Scientist: The target is a putative toprim domain protein from Sulfurihydrogenibium.

Target sequence: MSELQSFEDWKEKLREESIKSDVCVLVEGINDLRKLSNYGIQNIIVLKGQRFYDVAEKILEKYNKVIILFDLDKHGNKMVQQFKKILENEGIEVDLSFREFLKGLNIEEIENLP

Starting minibinder: SEAEAEQAAMKAELEALIARGGSSKADIREAKRLLRFLFNLRRKGKAGSAESKEYKAQLKALLKKMKQQ

Predicted structure:
């Protein structure tokens, strides 16, 4: 995947990935979902209110790739590592590039994106 | 591509075996796992790699085993 160039490029590329039937976007809460849905991003799975293993099993059932967009804080970092370990062992491609791009913009919370 | 068509064929075979019944949950999970590795290696341009060839051989053997059950 080519390197992300700008926040507009980020939105466009994320949208393009999110419409693929075998790609999902994993976020923490409903406010994150609302924010990303406003950008036209689809196939969003919300973690809050579901058990960790139930979310992992949902991903394994339908998807080959997950883009993780948990908030860029200590709790979000821990959850990223937990999902990455389990899902990659099961053959899921875990894409953190979109999350890492936001770190470069000093954006920590998905719901606070412009 | 040739790899894309082959993976689609193996996926369809697995789906038919799941619908038929008689395959263990462990075998179904492993077949799905192998398919995900193959698909993602192809997406990364590594469909011809030694790793892809090994996963493909394992998946073909597993599908053959499942068909006989």
């Amino acid at each position: 995947m080519s390197e992300l160039q700008s926040f507009e490029d980020w939105k466009e590329k994320l949208r393009e990935e999110s419409i693929k039937s075998d790609v999902c976007v994993l976020v923490e809460g409903i406010n994150d979902l609302r924010k990303l849905s406003n950008y036209g991003i689809q196939n969003i799975i919300v973690l809050k209110g579901q058990r960790f293993y139930d979310v992992a099993e949902k991903i394994l059932e339908k998807y080959n790739k997950v883009i993780i967009l948990f908030d860029l804080d200590k709790h979000g970092n821990k959850m990223v590592q937990q999902f990455k370990k389990i899902l990659e062992n099961e053959g899921i491609e875990v894409d953190l590039s979109f999350r890492e791009f936001l770190k470069g913009l000093n954006i920590e919370e998905i719901e606070n994106l412009p | 591509s040739e790899a894309e068509a082959e993976q689609a064929a193996m996926k369809a075979e697995l789906e038919a075996l799941i619908a038929r019944g008689g395959s263990s949950k462990a075998d179904i999970r492993e077949a799905k796992r192998l398919l995900r590795f193959l698909f993602n290696l192809r997406r990364k341009g590594k469909a011809g790699s030694a790793e892809s060839k090994e996963y493909k051989a394992q998946l073909k053997a597993l599908l053959k085993k499942m068909k006989q059950q």

Colleague: Every structure and binding effect here is computed rather than measured.

Scientist: The first trial is F39K. Binder Phe39, on helix 2, rests against target Asp22 and Asn64. Does this variant improve binding?

Colleague: No, a regression is predicted, so the starting sequence remains the working design. Lys39 still touches Asn64 and forms a salt bridge with Asp22. An exposed charge pair may not repay the loss of a nonpolar surface.

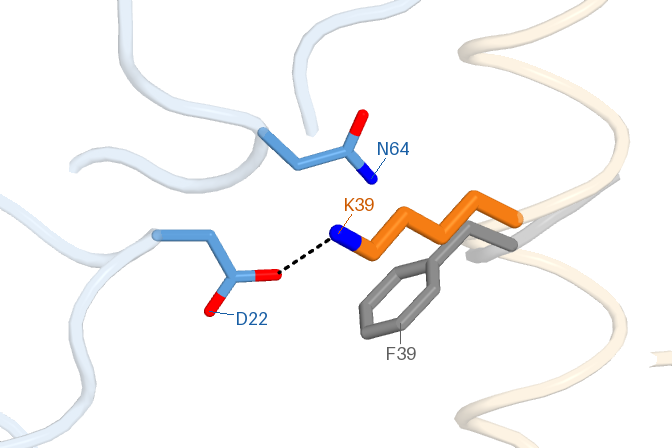
F39K, with the old side chain in gray, the new one in orange, and target Asp22 and Asn64 in blue. Dashes in these pictures mark polar contacts in a single prediction; the text goes by what most predictions agree on, which may be fewer bonds.

Scientist: Binder Arg43 forms a salt bridge with target Asp22 and lies against target Lys65, despite their like charges. Is R43N worth it?

Colleague: Probably not; binding is predicted to fall sharply. Asn43 makes no lasting contact, and neighbouring binder residues lose interactions with target Asn64 and Glu90. Asparagine likely lacks the reach and charge to hold this end of the helix.

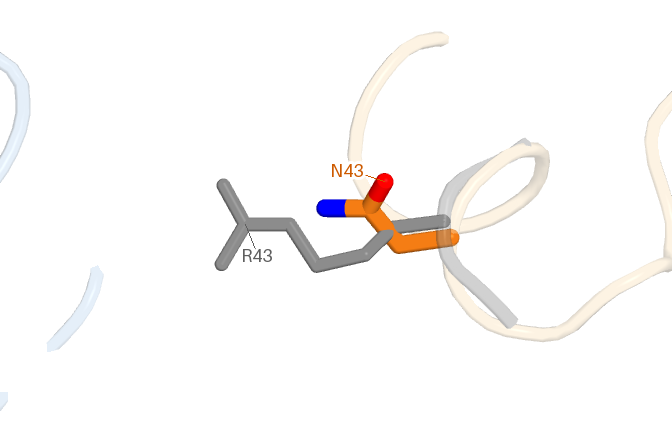
R43N, with the old binder overlaid on the new pose and no target residue near enough to draw.

Scientist: Back to binder Phe39, beside target Asp22 and Asn64. Will F39Y let the binder engage more strongly?

Colleague: No, less strongly, by prediction. Tyr39 keeps the packing and hydrogen-bonds to Asp22, but binder Arg43 loses its salt bridge there. The hydroxyl may be competing with a more valuable partner.

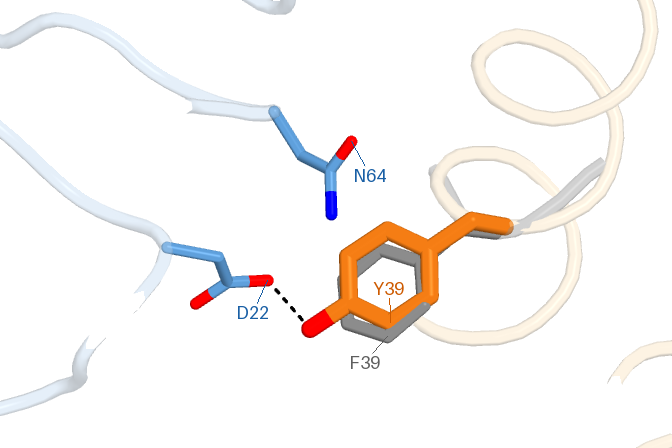
F39Y beside target Asp22 and Asn64.

Scientist: F39S with N40H removes that same ring and replaces binder Asn40, which hydrogen-bonds to the backbone of target Asn64 and Gly91 and touches Glu93. Is that an improvement?

Colleague: No, a large predicted regression, with no reliable placement of the binder. Histidine may not fit asparagine's bonding geometry, and serine offers little packing, but their effects can't be separated.

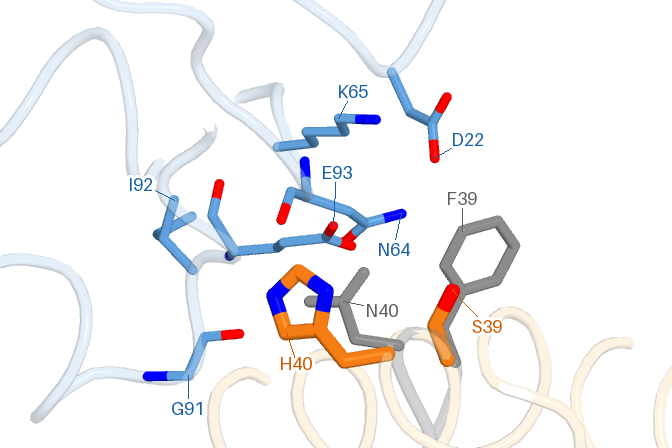
N40H and F39S overlaid on the earlier pose, near target Asp22, Asn64, Gly91 and Glu93.

Scientist: I'm thinking about R33K with N40L. Binder Arg33 bonds to the backbone of target Asn89 and touches Glu90, while binder Asn40 links the backbones of target Asn64 and Gly91. Worth it?

Colleague: Probably not; predicted binding drops steeply, and the model finds no convincing arrangement. Leucine's side chain cannot form hydrogen bonds, a plausible cause, though this trial doesn't isolate it.

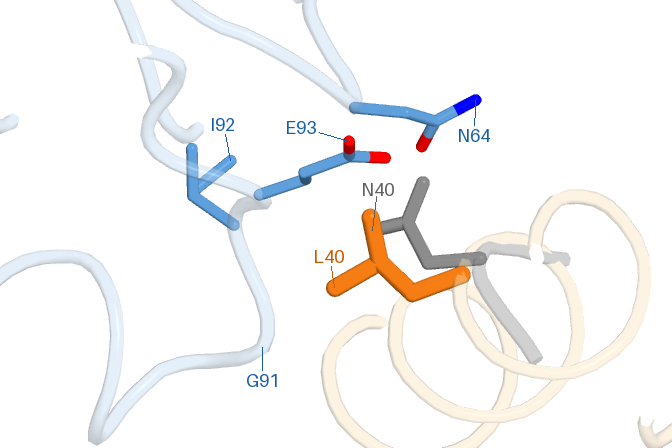
N40L overlaid on the earlier pose, near target Asn64, Gly91, Ile92 and Glu93.

Scientist: Binder Phe37 lies on target Gly91, and binder Lys44 on target Glu93. Will F37M with K44R make it engage more strongly?

Colleague: Yes, more strongly in the prediction, and both changes enter the working design. Met37 still covers Gly91, while Arg44 only grazes Glu93. Binder Arg29 shifts from target Glu57 to Glu90, and binder Asn40 adds packing on target Asn64. However, binder Arg33 loses its backbone bond, and binder Arg36 its salt bridge to Glu90. Flexible methionine may let the helix settle differently, but these mixed contacts don't clearly explain the gain.

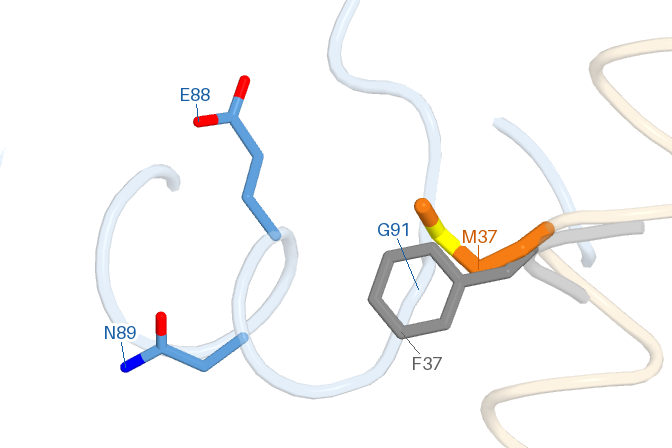
F37M beside target Glu88, Asn89 and Gly91.

Scientist: Binder Arg33 now just rests on target Glu90, and binder Phe39 still meets target Asp22 and Asn64. Does R33Y with F39H improve binding?

Colleague: No, a major regression is expected, and the binder's position becomes uncertain. A rigid ring replacing the flexible positive chain near Glu90 could be responsible, as could the more polar ring at 39.

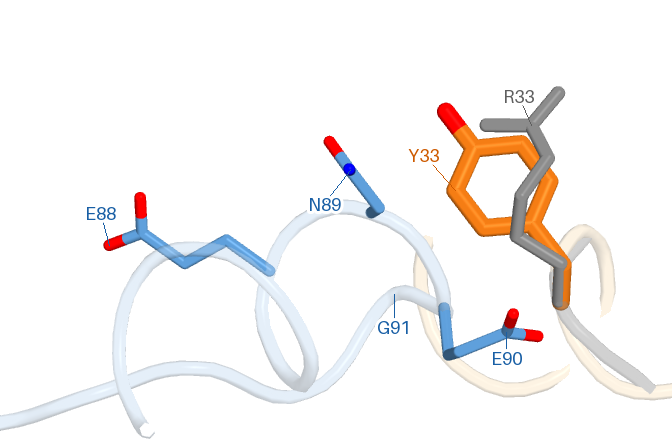
R33Y overlaid on the earlier pose, near target Glu88, Asn89, Glu90 and Gly91.

Scientist: Binder Arg36 bonds to the backbone of target Leu60 and Glu90 and lies against Leu60, Gly91 and Ile92. Binder Arg43 pairs with target Asp22 and touches Lys65. Is R36N with R43H worthwhile?

Colleague: Probably not; computed binding falls a long way, leaving no dependable bound structure. Both replacements are shorter and largely uncharged, so they probably can't reach the backbone oxygens or pair with Asp22 as the arginines do.

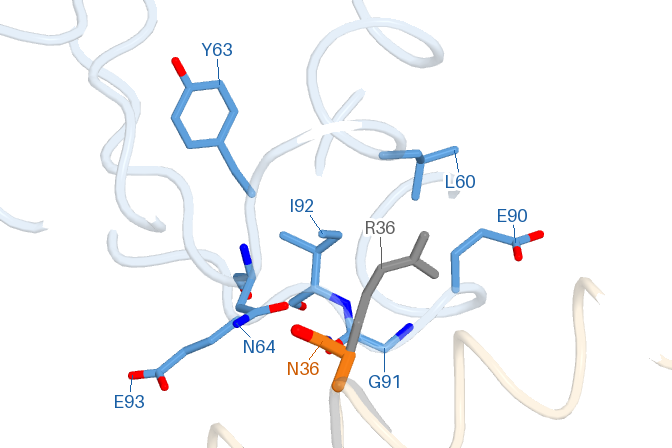
R36N overlaid on the earlier pose, near target Leu60, Glu90, Gly91 and Ile92.

Scientist: Will R33H alone, replacing the binder arginine that rests on target Glu90, strengthen engagement?

Colleague: No, it is predicted to be much weaker. This single change is enough to leave the docking unresolved. Position 33 apparently matters more than its modest contact suggests, perhaps because this acidic spot favors a long, positive side chain.

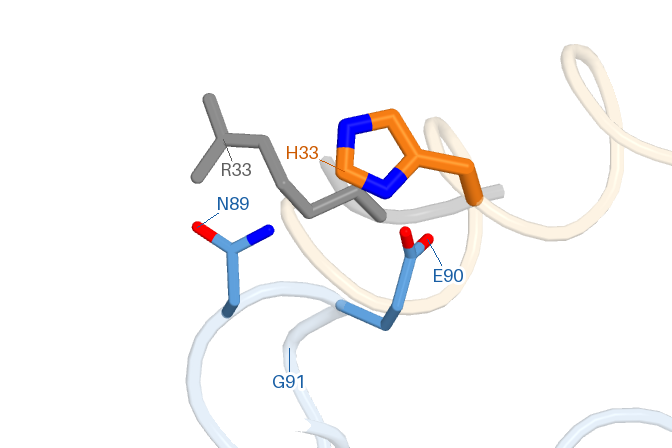
R33H beside target Asn89, Glu90 and Gly91.

Scientist: Binder Asn40 bonds to the backbone of target Asn64 and Gly91, while binder Arg44 brushes target Glu93. Does N40M with R44A represent an improvement?

Colleague: No, a severe predicted regression, with no trustworthy placement. Methionine can't reproduce the amide's hydrogen bonds, which seems the likelier problem, though losing the charge near Glu93 may contribute.

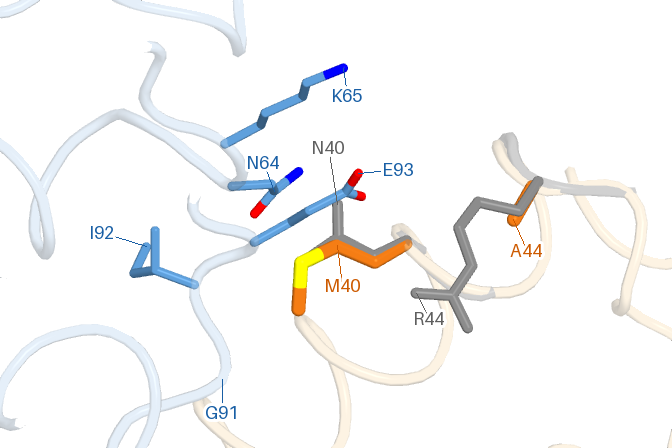
N40M and R44A overlaid on the earlier pose, near target Asn64, Lys65, Gly91 and Glu93.

Scientist: How about F39V, shrinking the binder side chain that lies on target Asp22 and Asn64? Worth it?

Colleague: Probably, yes. A gain is predicted, and Val39 joins the working design. It touches Asn64 and leaves Asp22 alone. Given the lysine and tyrosine results, I'd infer that a compact nonpolar group suits this spot, perhaps by leaving room for binder Arg43 to meet Asp22.

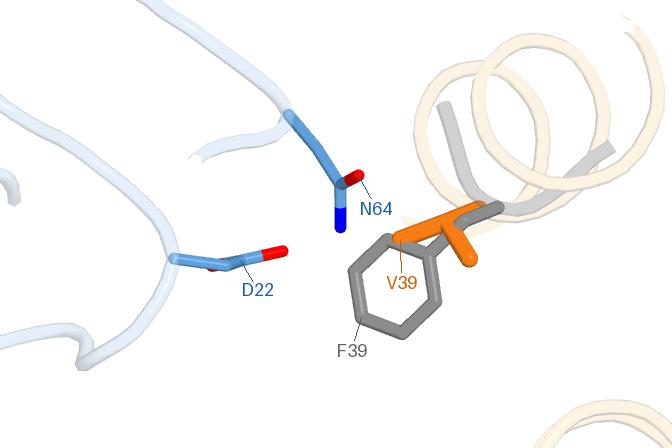
F39V beside target Asp22 and Asn64.

Scientist: Binder Arg29 and Arg33 both touch target Glu90, with Arg29 forming a salt bridge, and binder Arg44 now forms one with target Glu93. Will R29H, R33K and R44Q together engage more strongly?

Colleague: No, less strongly, according to the model. His29 hydrogen-bonds to Glu90 and Lys33 to the backbone of target Asn89, but Gln44 hardly reaches Glu93. Giving up the salt bridges may cost more than the new bonds return.

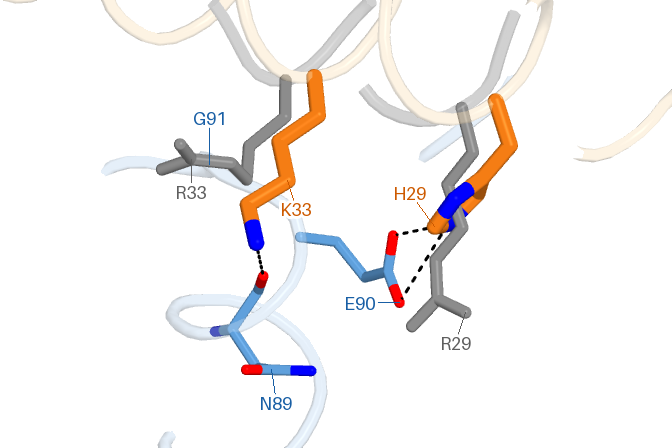
R33K and R29H beside target Asn89, Glu90 and Gly91.

Scientist: Take R33K, R44Y and Y55L. Binder Arg33 touches target Glu90, binder Arg44 pairs with target Glu93, and binder Tyr55, on helix 3, has no stable target contact. An improvement?

Colleague: Yes, a predicted improvement, and all three pass into the working design. Lys33 bonds to the backbone of target Asn89 and lies against Asn89 and Glu90. Tyr44 rests on Glu93 and hydrogen-bonds to both it and target Lys65, plausibly because a hydroxyl can donate and accept. Leu55 stays out of the interface. Binder Arg36 gains contact with target Leu60, while binder Met37 eases off target Gly91. This trial alone can't assign the credit.

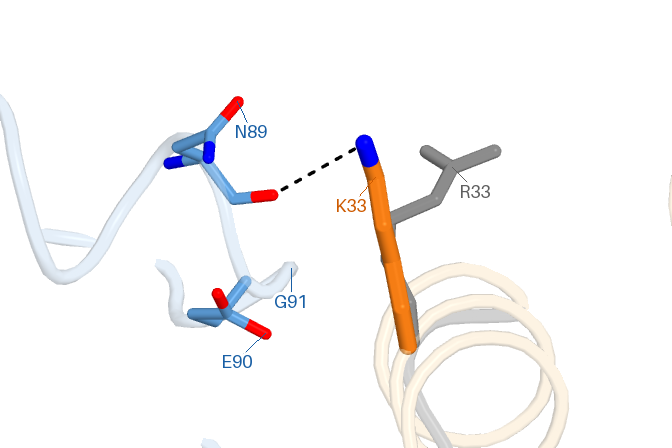
R33K beside target Asn89, Glu90 and Gly91.

Scientist: Is the reversal K33R worth it, given binder Lys33's contacts with target Asn89 and Glu90?

Colleague: Not for binding; essentially no difference is expected, so Lys33 stays. Arg33 keeps only the Glu90 contact, suggesting that the backbone bond adds little and either long, positive residue serves. The previous gain therefore probably comes from R44Y or Y55L, with the contacts pointing toward the former.

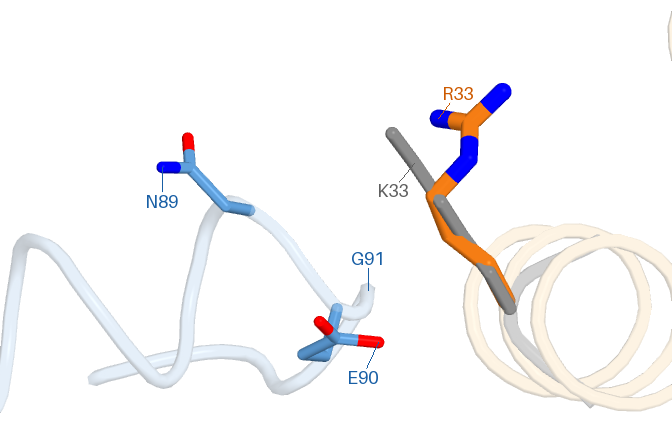
K33R beside target Asn89, Glu90 and Gly91.

Scientist: Binder Arg29 lies on target Glu90, and binder Tyr44 links target Lys65 and Glu93. Will R29H with Y44K tighten engagement?

Colleague: No, it is predicted to weaken. His29 adds a hydrogen bond to Glu90, but Lys44 scarcely meets Glu93, and binder Lys33 loses its packing against target Asn89. Losing tyrosine's link is a plausible cause, although R29H may share the blame.

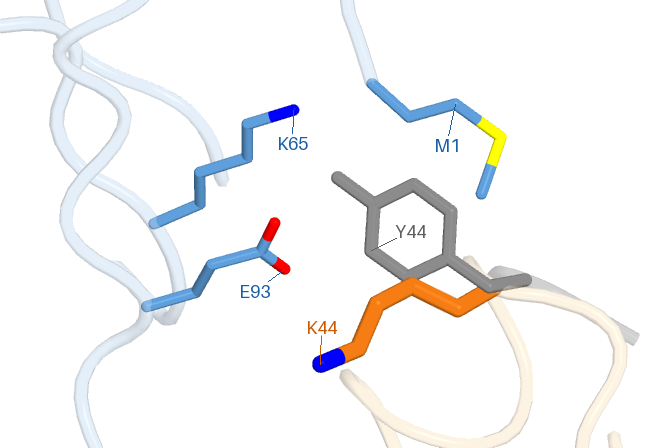
Y44K beside target Met1, Lys65 and Glu93.

Scientist: Consider R29K, K33R and N40I. On the target, binder Arg29 touches Glu90, binder Lys33 meets Asn89 and Glu90, and binder Asn40 holds the backbone of Asn64 and Gly91. Does this improve binding?

Colleague: No, the computed regression is large, and no clear binding mode emerges. K33R alone is neutral and R29K keeps the charge, so suspicion falls on isoleucine, which would leave those backbone groups without a polar partner.

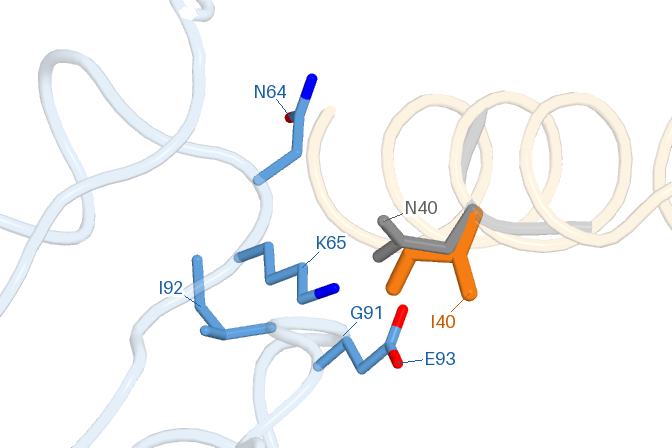
N40I overlaid on the earlier pose, near target Asn64, Gly91 and Glu93.

Scientist: What about V39S, N40Q and Y44K? Binder Val39 touches target Asn64, binder Asn40 makes those backbone bonds, and binder Tyr44 links target Lys65 and Glu93. Worth it?

Colleague: Probably not; a steep loss is predicted, with the binder's placement in doubt. Glutamine keeps the amide, but its extra carbon may misalign it. The other changes also remove packing surface, so that remains a guess.

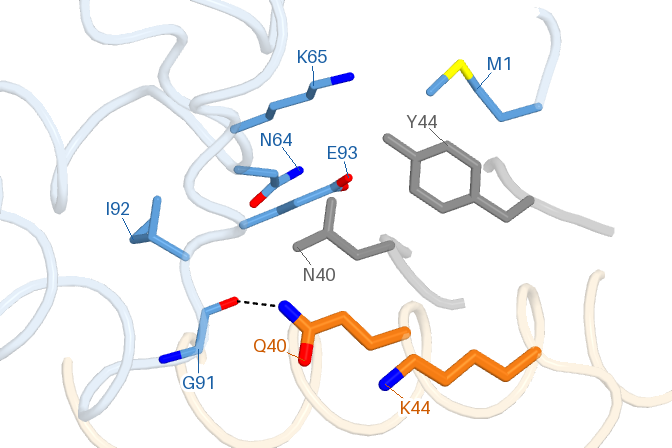
N40Q and Y44K near target Asn64, Lys65, Gly91 and Glu93.

Scientist: Binder Lys33 meets target Asn89 and Glu90, binder Met37 skims target Gly91, and binder Tyr44 bonds to target Lys65 and Glu93. Will K33Q, M37H and Y44E engage more strongly?

Colleague: No, far less strongly in the prediction, which gives no credible complex. Removing a positive charge near Glu90 and adding a negative one near Glu93 probably suits this surface poorly. Histidine's part is unclear.

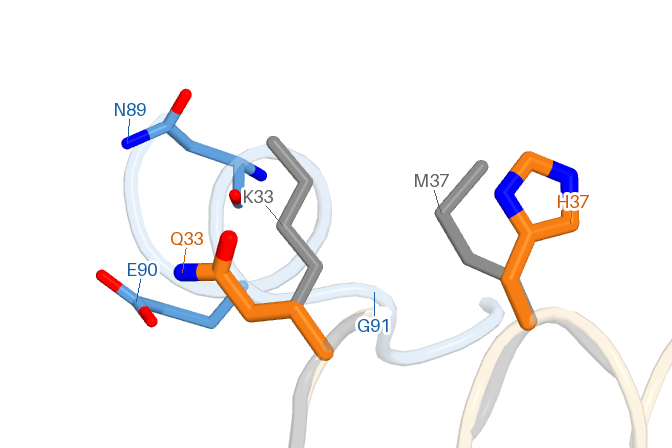
K33Q and M37H overlaid on the earlier pose, near target Asn89, Glu90 and Gly91.

Scientist: Does combining R29H, V39F and Y44K improve binding? Binder Arg29 touches target Glu90, binder Val39 touches target Asn64, and binder Tyr44 joins target Lys65 and Glu93.

Colleague: No, a large regression is predicted. His29 bonds to Glu90, Phe39 rests on Asn64, and Lys44 makes only glancing contact with Glu93. R29H with Y44K loses less without V39F, which again favors valine, though the contacts don't show why.

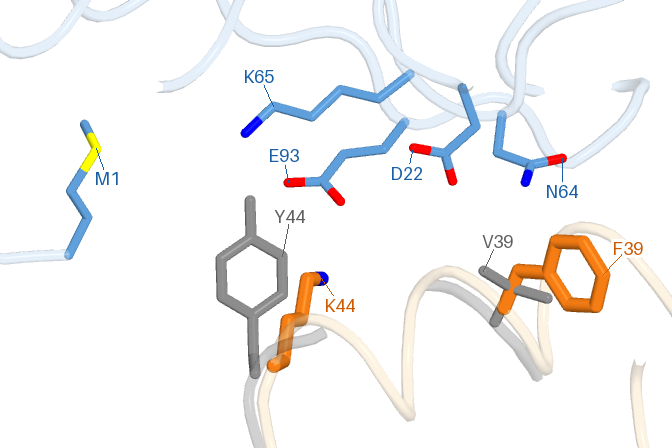
Y44K and V39F near target Asp22, Asn64, Lys65 and Glu93.

Scientist: Which design comes out best overall?

Colleague: The working design carrying R33K, F37M, F39V, K44Y and Y55L relative to the start. Its predicted binding is far better than the starting design's, and its interface is modelled with confidence.

Final sequence: SEAEAEQAAMKAELEALIARGGSSKADIREAKKLLRMLVNLRRYGKAGSAESKELKAQLKALLKKMKQQ

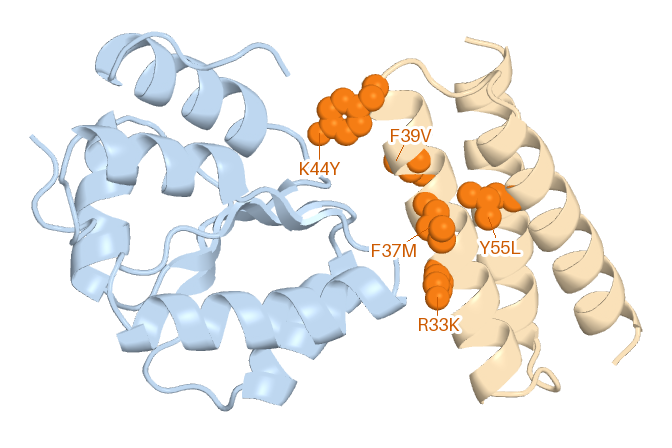
The final complex, with the target in pale blue, the binder in pale orange, and side chains that differ from the start as orange spheres.

Scientist: So what does this target want from a binder?

Colleague: The predictions favor one helix that grips exposed target backbone and complements nearby acidic side chains. At its centre, binder Arg36 bonds to the backbone of target Leu60 and Glu90, binder Asn40 bonds to that of target Asn64 and Gly91, and binder Arg43 pairs with target Asp22. Every variant replacing one of these is predicted to fare far worse, although only Arg43 is ever changed alone.

Around that core, they favor lysine or arginine at binder position 33, a compact nonpolar valine at 39, and probably tyrosine at 44 to link target Lys65 and Glu93. Binder Arg29, Met37 and Leu55 belong to the best design, but their individual value is unresolved.

They argue against shortening the core arginines, replacing Asn40 with a nonpolar residue, putting a ring at 33, or putting a bulky or charged group at 39. An added polar contact is no guarantee either, since lysine and tyrosine at 39 each gain one and still lower predicted binding.